Substitutions in an antibody Fv against a bacterial replication regulatory protein

The target was a bacterial replication regulatory protein: MNKQQQTALNMARFIRSQSLILLEKLDALDADEQAAMCERLHELAEELQNSIQARFEAESETGT

The starting Fv, numbered sequentially within VH and VL, was: VH: QVQLQQSGAELVRPGTSVKVSCKASGYTSTTGKSEWIKQRPGQGLEWIGVIYPGLGDINYNEKFRVKATLTADKSSSTAYMQLSSLTSDDSAVYFCARRRYTYWGQGTLVTVSA VL: DIVMTQAAPSVPVTPGESVSISCRSSKSLSSVLGKRGLFWFLQRPGQSPQVLIYRASIRASGVPDRFSGSGSGTAFTLRISRVEAEDVGVYYCMQFYRGTGTFGSGTRLEIK

Predicted structure:
């Protein structure tokens, strides 16, 4: 995996992590609608991270 | 002190509709979600649906998507559930709940009788 | 479409002893999301349900510390130590996820 690919994957991991922290804060504030939006955001961020990782790992295996 | 006050018991005929209300008092937020739960006599709890009155989102248990219609009036902090095309299977106590089930209404008995 | 299974419809107990009530989810969510939406309720005879446990393990305000929740993934447990007569009722687990909720079938606690 090249440096730019690793940077993108690290950014996706950060987005996933931050969305979970935000979800916990919104729950503590009883912000029901925003928490529902943030739950979906977190799940999409997790999906994105997994998709990026799988793609870049496959490219590293075939690019050798 | 938050209280959820539901409308009174209903005795109705099959094929008609009924509308149950749930009014919150002492609540500091006018846009909190409201959830509805069904319980037949001697049976367990069934989740019906949730309404988010701020953005207007509504989610239903698929079993109740045609049966139940959720609405809300933000200015009065009142949630409503309408049940349509009533049958004897709809005879139950119906509860409202808010703030992730911290607060429950007292229940509304609906009896569908020929 | 989550199904919550409480395998025991009733559990007899002697006052002063401990009991565990089990709940299984048909869907394994991430540890955080599965716990976040996992609730335990008590319904005493003739009353509205009341929440006992939030987020799988956090006691609601005013709930005695003899009630505790644990578990993750697909398996969750409510433990009641030093059972008292006032604990009689039906206990429900519930999962809230993606804006929908699902109750378990309930477990009746009976004093023998």
């Amino acid at each position: 995996m090249n440096k730019q690919q690793q940077t993108a994957l690290n950014m996706a991991r950060f987005i996933r992590s931050q969305s979970l922290i935000l979800l916990e804060k919104l729950d503590a504030l009883d912000a029901d609608e925003q928490a529902a939006m943030c739950e979906r955001l977190h799940e999409l961020a997790e999906e994105l991270q997994n998709s990026i990782q799988a793609r870049f790992e496959a490219e590293s295996e075939t690019g050798t | 002190q938050v209280q959820l006050q539901q409308s009174g018991a209903e005795l109705v005929r099959p094929g008609t509709s009924v509308k149950v209300s749930c009014k919150a008092s002492g609540y500091t937020s006018t846009t909190g979600k409201s959830e509805w739960i069904k319980q037949r006599p001697g049976q367990g709890l069934e989740w019906i649906g949730v309404i988010y009155p701020g953005l207007g989102d509504i989610n239903y248990n698929e079993k109740f998507r045609v049966k139940a219609t959720l609405t809300a009036d933000k200015s009065s902090s009142t949630a409503y559930m309408q049940l349509s095309s009533l049958t004897s299977d709809d005879s139950a106590v119906y509860f409202c709940a808010r703030r992730r089930y911290t607060y429950w209404g007292q229940g509304t008995l609906v009896t569908v009788s020929a | 479409d989550i199904v919550m299974t409480q395998a025991a419809p009733s559990v007899p107990v002697t006052p002063g002893e401990s009991v565990s009530i089990s709940c299984r989810s048909s869907k394994s969510l991430s540890s955080v999301l599965g716990k976040r939406g996992l609730f335990w309720f008590l319904q005493r005879p003739g009353q509205s349900p009341q929440v006992l446990i939030y987020r799988a393990s956090i006691r609601a305000s005013g709930v005695p510390d003899r009630f505790s929740g644990s578990g993750s993934g697909t398996a969750f447990t409510l433990r009641i130590s030093r059972v008292e007569a006032e604990d009689v009722g039906v206990y429900y687990c519930m999962q809230f996820y993606r804006g929908t909720g699902t109750f378990g079938s309930g477990t009746r606690l009976e004093i023998k």

All structures and binding effects described here were inferred by computation, not observed in experiments.

The first mutant changed VL arginine 98 to phenylalanine, and its predicted interaction lost strength against the starting design, the initial incumbent. Arg98 had formed a salt bridge with target Glu43 and a backbone hydrogen bond to target Glu39. The mutant could not be placed reliably, but a phenyl ring cannot pair with a carboxylate, which may explain the loss.

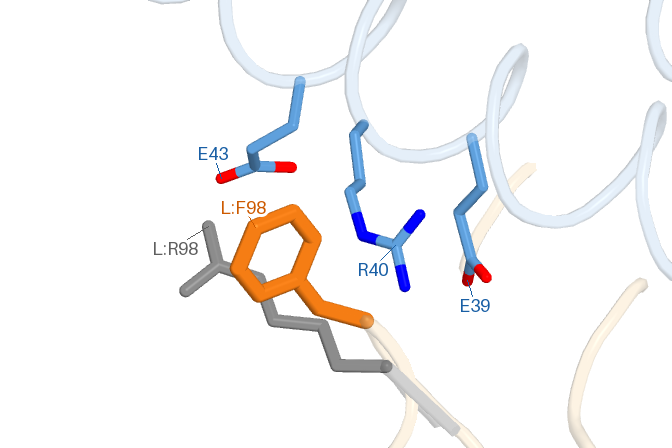
VL arginine 98 to phenylalanine, with the old side chain gray, the new one orange, and target Glu39, Arg40 and Glu43 blue. Throughout, dashed lines are the polar contacts of just the one model drawn; some don't hold up in repeat predictions, and the text doesn't count them.

Changing VH lysine 33 to methionine was predicted to compromise binding. Lys33 had rested against target Asp32 and hydrogen-bonded to it through the backbone, whereas methionine made no lasting contact. Contacts with target Glu33 and Glu43 also disappeared elsewhere, suggesting a wider disturbance.

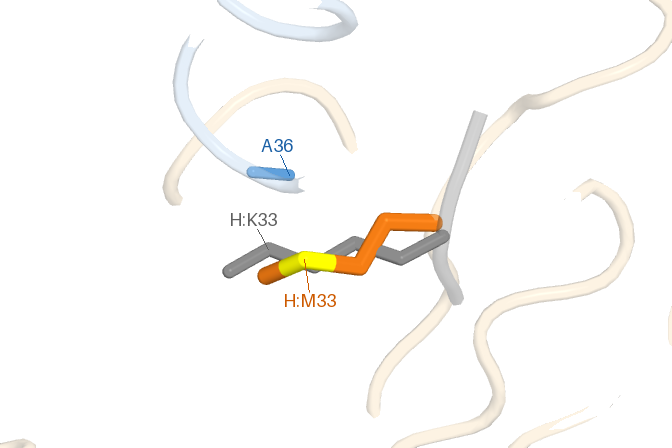
VH lysine 33 to methionine near target Ala36, with the old binder overlaid on the new pose.

Combining VH tyrosine 52 to threonine, VH glycine 54 to asparagine, VL leucine 33 to isoleucine and VL arginine 98 to tyrosine left the modelled Fv far worse at binding. The original residues had contacted target Glu33, Ala36, Glu39 and Glu43. The new pose was uncertain, and no single substitution could be blamed.

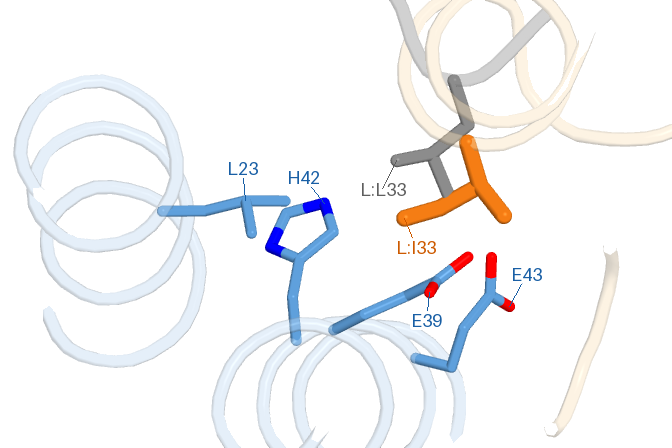
VL leucine 33 to isoleucine near target Leu23, Glu39, His42 and Glu43.

With VL leucine 33 to histidine, the predicted interaction lost much of its strength. Leucine had packed against target Glu43. No dependable pose emerged, although a polar ring may be a poor replacement for an aliphatic group lying along a glutamate's carbons.

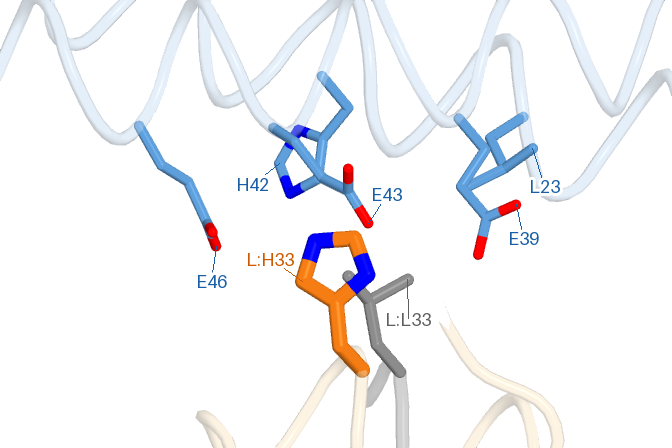
VL leucine 33 to histidine near target Glu39, His42, Glu43 and Glu46.

Changing VL leucine 33 to glycine was expected to compromise binding severely. Glycine removed the side chain that had met target Glu43, and the complex was poorly defined. Together with the histidine result, this suggested a need for nonpolar bulk here.

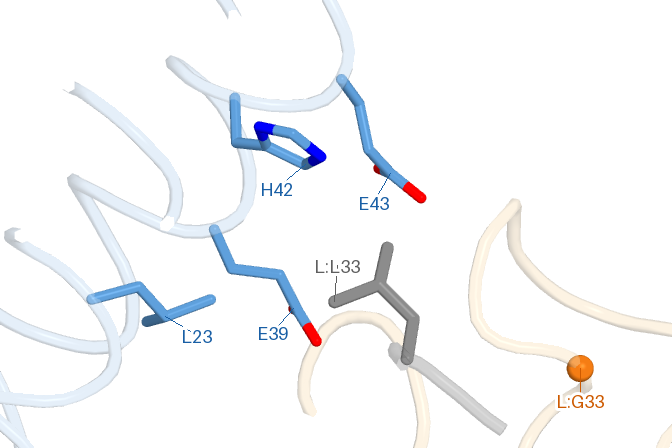
VL leucine 33 to glycine, overlaid on the earlier pose near target Glu39, His42 and Glu43.

VH arginine 100 to threonine, VL leucine 33 to histidine, VL arginine 36 to asparagine and VL arginine 98 to lysine together left modelled binding far worse. VH Arg100 had paired with target Asp30, and VL Arg36 with target Asp27 and Glu39. Removing those charges plausibly hurt, but the pose was unresolved and the histidine had been very damaging alone.

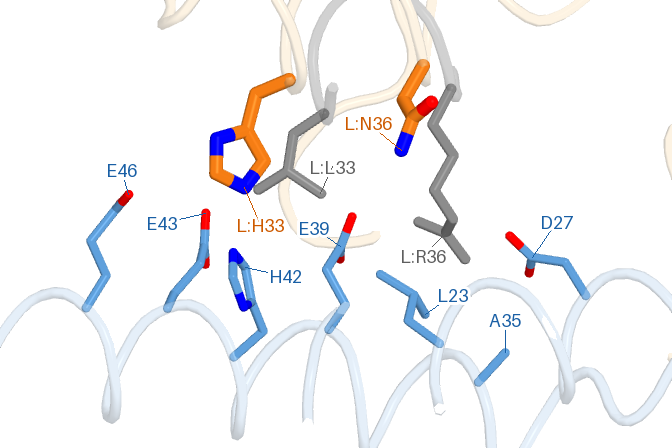
VL arginine 36 to asparagine and leucine 33 to histidine, overlaid near target Asp27, Glu39 and Glu43.

The next mutant carried VH leucine 55 to aspartate, VH glycine 56 to glutamine, VL arginine 36 to glutamine and VL arginine 55 to asparagine, and its predicted interaction was far weaker. It gave up the charge of VL Arg36 and put an acid where VH Leu55 had packed against target Glu33 and Met37. Without a trustworthy structure, both explanations remained tentative.

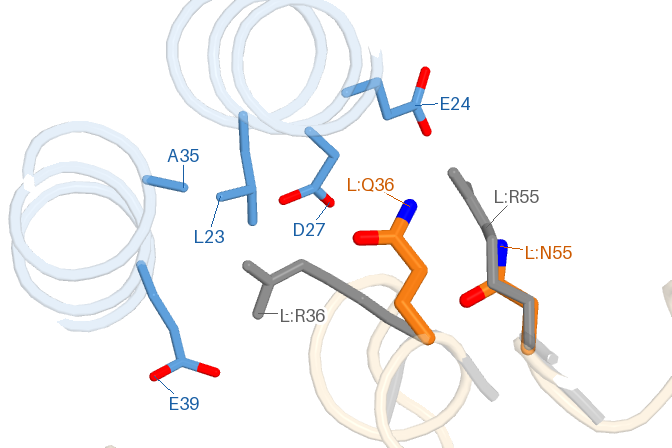
VL arginine 36 to glutamine and arginine 55 to asparagine, overlaid near target Glu24, Asp27 and Glu39.

Changing VH threonine 31 to aspartate was predicted to improve binding, and this mutant became the incumbent. Threonine had made no stable contact, whereas aspartate packed against target Asp32 and Glu33 and hydrogen-bonded to their backbone. Exposed amides at the start of a helix suit a carboxylate, which may have outweighed repulsion from these two acids. VH Arg100 also gained packing against target Asp32, while VH Lys33 lost its hydrogen bond there.

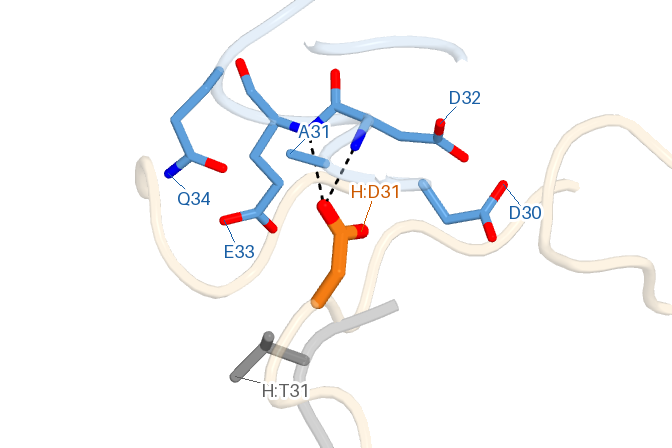
VH threonine 31 to aspartate beside target Asp30 through Gln34.

In the model, VH leucine 55 to valine left the Fv far worse at binding. Valine kept the contacts with target Glu33 but no longer reached Met37, and VH Asp31 and Arg100 stopped packing against target Asp32. Leucine's longer reach toward the methionine probably helped seat the heavy chain.

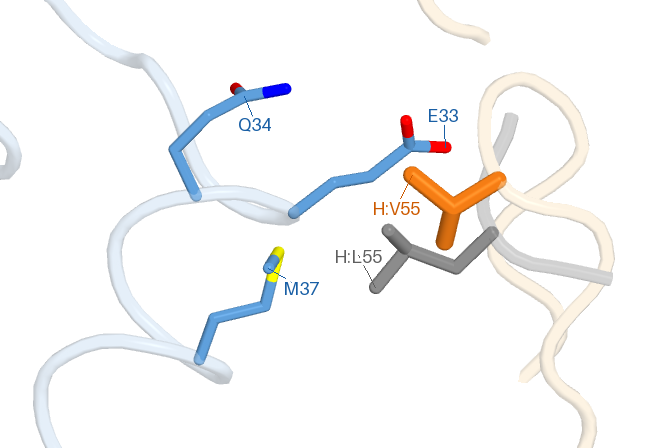
VH leucine 55 to valine near target Glu33, Gln34 and Met37.

With VL tyrosine 97 to phenylalanine, the predicted interaction kept about the strength of the incumbent, which was retained. The ring still lay against target Glu43 but lost its hydrogen bond, so the hydroxyl apparently contributed little.

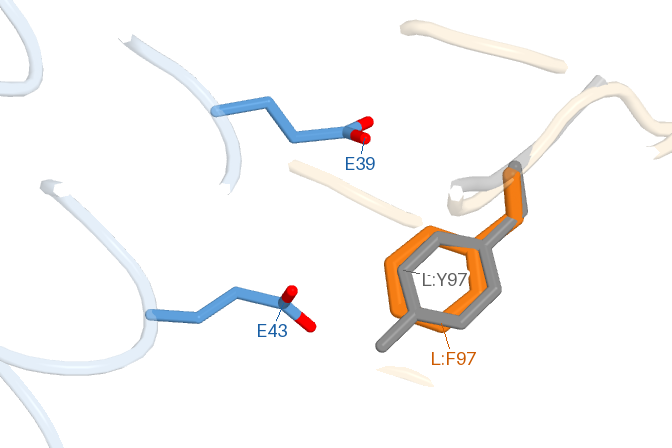
VL tyrosine 97 to phenylalanine near target Glu39 and Glu43.

Changing VL arginine 55 to lysine was expected to improve binding, and the substitution was carried forward. Arginine had only grazed target Glu24, whereas lysine formed a salt bridge with target Asp27. Since both residues are positive, the gain probably came from the placement of the charge.

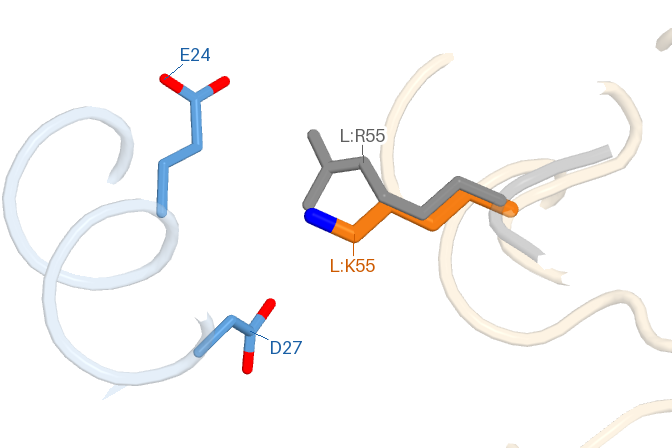
VL arginine 55 to lysine near target Glu24 and Asp27.

VH leucine 55 to lysine, VH arginine 99 to tyrosine, VH arginine 100 to valine and VL arginine 98 to asparagine together left modelled binding far worse. The arginines had formed salt bridges with target Asp30, Asp32 and Glu43, and the leucine had contacted target Met37. Lost charge pairing was a plausible cause, but the mutant had no reliable pose and the effects could not be separated.

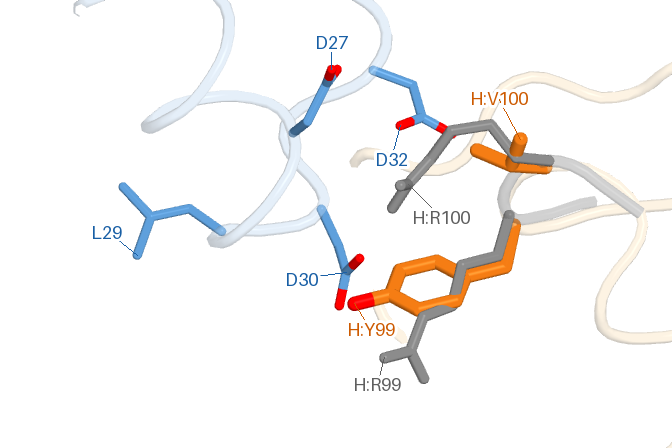
VH arginine 100 to valine and arginine 99 to tyrosine, overlaid near target Asp27, Asp30 and Asp32.

With VH glycine 54 to asparagine, the computed interaction kept roughly the same strength, and the incumbent stood. Asparagine preserved the backbone hydrogen bond to target Glu33 and added packing and a side-chain hydrogen bond. The contacts did not explain the absence of a gain.

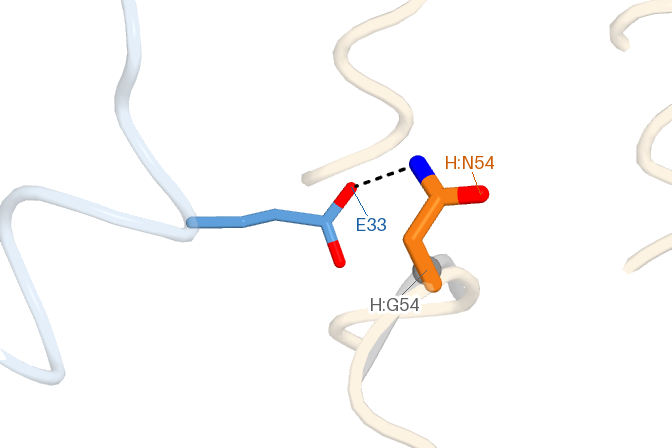
VH glycine 54 to asparagine beside target Glu33.

Combining VH proline 53 to alanine, VH glycine 54 to asparagine, VH aspartate 57 to glutamate and VL threonine 100 to arginine was predicted to improve binding, and all four entered the incumbent. Ala53, which has the amide hydrogen that proline lacks, gained a backbone hydrogen bond to target Glu33 alongside the bonds from Asn54. The longer Glu57 formed a salt bridge with target Arg40, which aspartate had only brushed. VL Arg100 made no persistent contact, and VL Arg98 lost its packing against target Glu43. Only the asparagine had been tested alone, with little effect, so the credit belonged to the set.

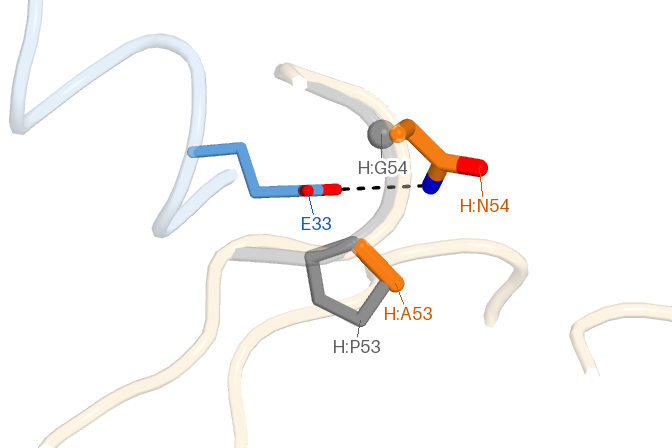
VH glycine 54 to asparagine and proline 53 to alanine beside target Glu33.

In the model, VL leucine 33 to isoleucine appeared to leave binding no better or worse, and leucine was kept. Packing shifted from target Glu39 and Glu43 to His42. Unlike histidine or glycine, an aliphatic residue of the same size seemed to serve equally well.

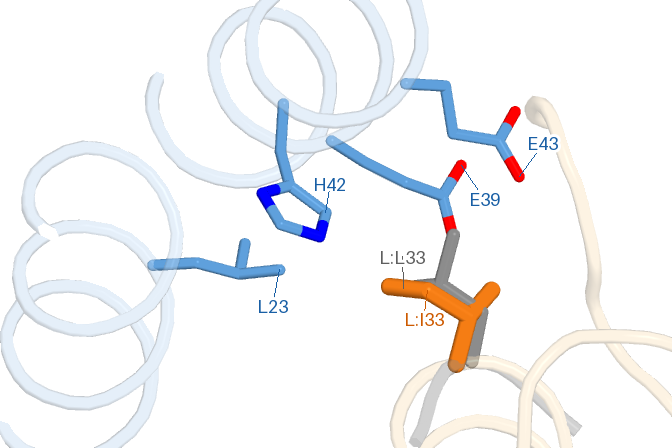
VL leucine 33 to isoleucine among target Leu23, Glu39, His42 and Glu43.

Reverting VH aspartate 31 to threonine, VH alanine 53 to proline, VH asparagine 54 to glycine and VL lysine 55 to arginine greatly weakened the predicted interaction. Much of the hydrogen bonding around target Asp32 and Glu33 vanished, including a bond from VH Gly32, as did the lysine's salt bridge with target Asp27. This agreed with the earlier gains without isolating any reversion.

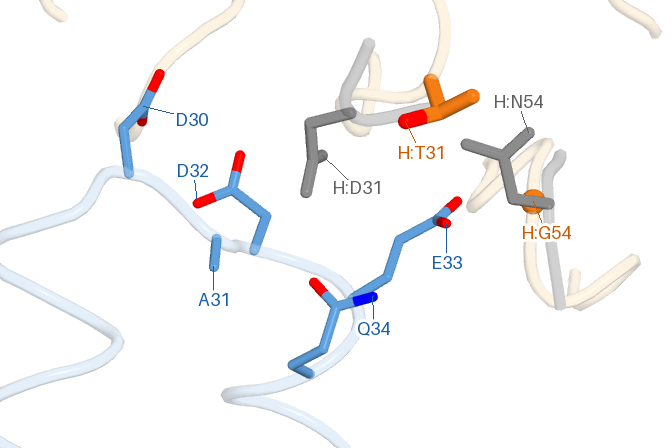
VH aspartate 31 to threonine and asparagine 54 to glycine beside target Asp30 through Gln34.

VH glycine 32 to arginine, VH lysine 33 to tyrosine, VL leucine 33 to phenylalanine and VL glycine 99 to threonine were together expected to compromise binding severely, and were not kept. The tyrosine hydrogen-bonded to target Asp32, the phenylalanine packed against target Leu23, Glu39 and His42, and the threonine made only glancing contacts. However, VH position 32 lost its backbone bond to target Glu33, and VH Asp31 lost its bonds to the target backbone. Those losses may have outweighed the new contacts.

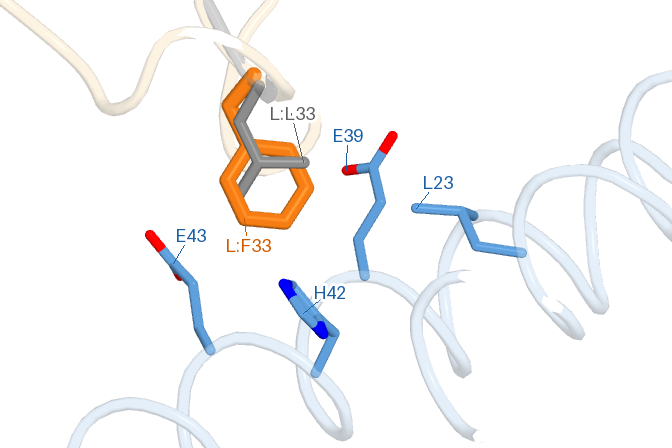
VL leucine 33 to phenylalanine near target Leu23, Glu39, His42 and Glu43.

The best design had acquired VH Asp31, Ala53, Asn54 and Glu57, and VL Lys55 and Arg100. Its interface was confidently modelled, and its predicted binding was far better than that of the start.

Its sequence was: VH: QVQLQQSGAELVRPGTSVKVSCKASGYTSTDGKSEWIKQRPGQGLEWIGVIYANLGEINYNEKFRVKATLTADKSSSTAYMQLSSLTSDDSAVYFCARRRYTYWGQGTLVTVSA VL: DIVMTQAAPSVPVTPGESVSISCRSSKSLSSVLGKRGLFWFLQRPGQSPQVLIYKASIRASGVPDRFSGSGSGTAFTLRISRVEAEDVGVYYCMQFYRGRGTFGSGTRLEIK

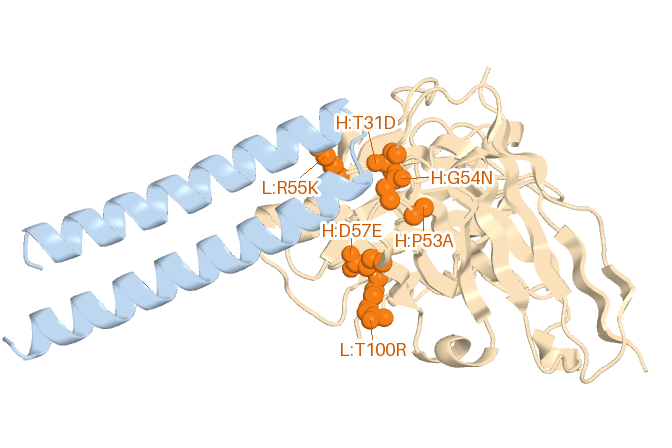
The final complex, with the target pale blue, the binder pale orange and the changed side chains as orange spheres.

Overall, the predictions favored positive side chains facing the target's acids: VH Arg99 and Arg100 around Asp30 and Asp32, VL Arg36 at Asp27 and Glu39, VL Lys55 at Asp27, and VL Arg98 at Glu43. Lysine was also preferred to methionine at VH 33. Acidic residues fitted where they had a specific partner, with VH Asp31 bonding to the backbone of target Asp32 and Glu33, and VH Glu57 reaching target Arg40. The backbone of VH residues 32 and 53 to 55 held target Glu33.

For packing, the predictions favored leucine at VH 55 against target Met37 and leucine or isoleucine at VL 33, while tyrosine and phenylalanine both served at VL 97. They argued against shortening VH Leu55, placing histidine or glycine at VL 33, removing the salt-bridging arginines, or disturbing the hydrogen bonds around target Asp32 and Glu33.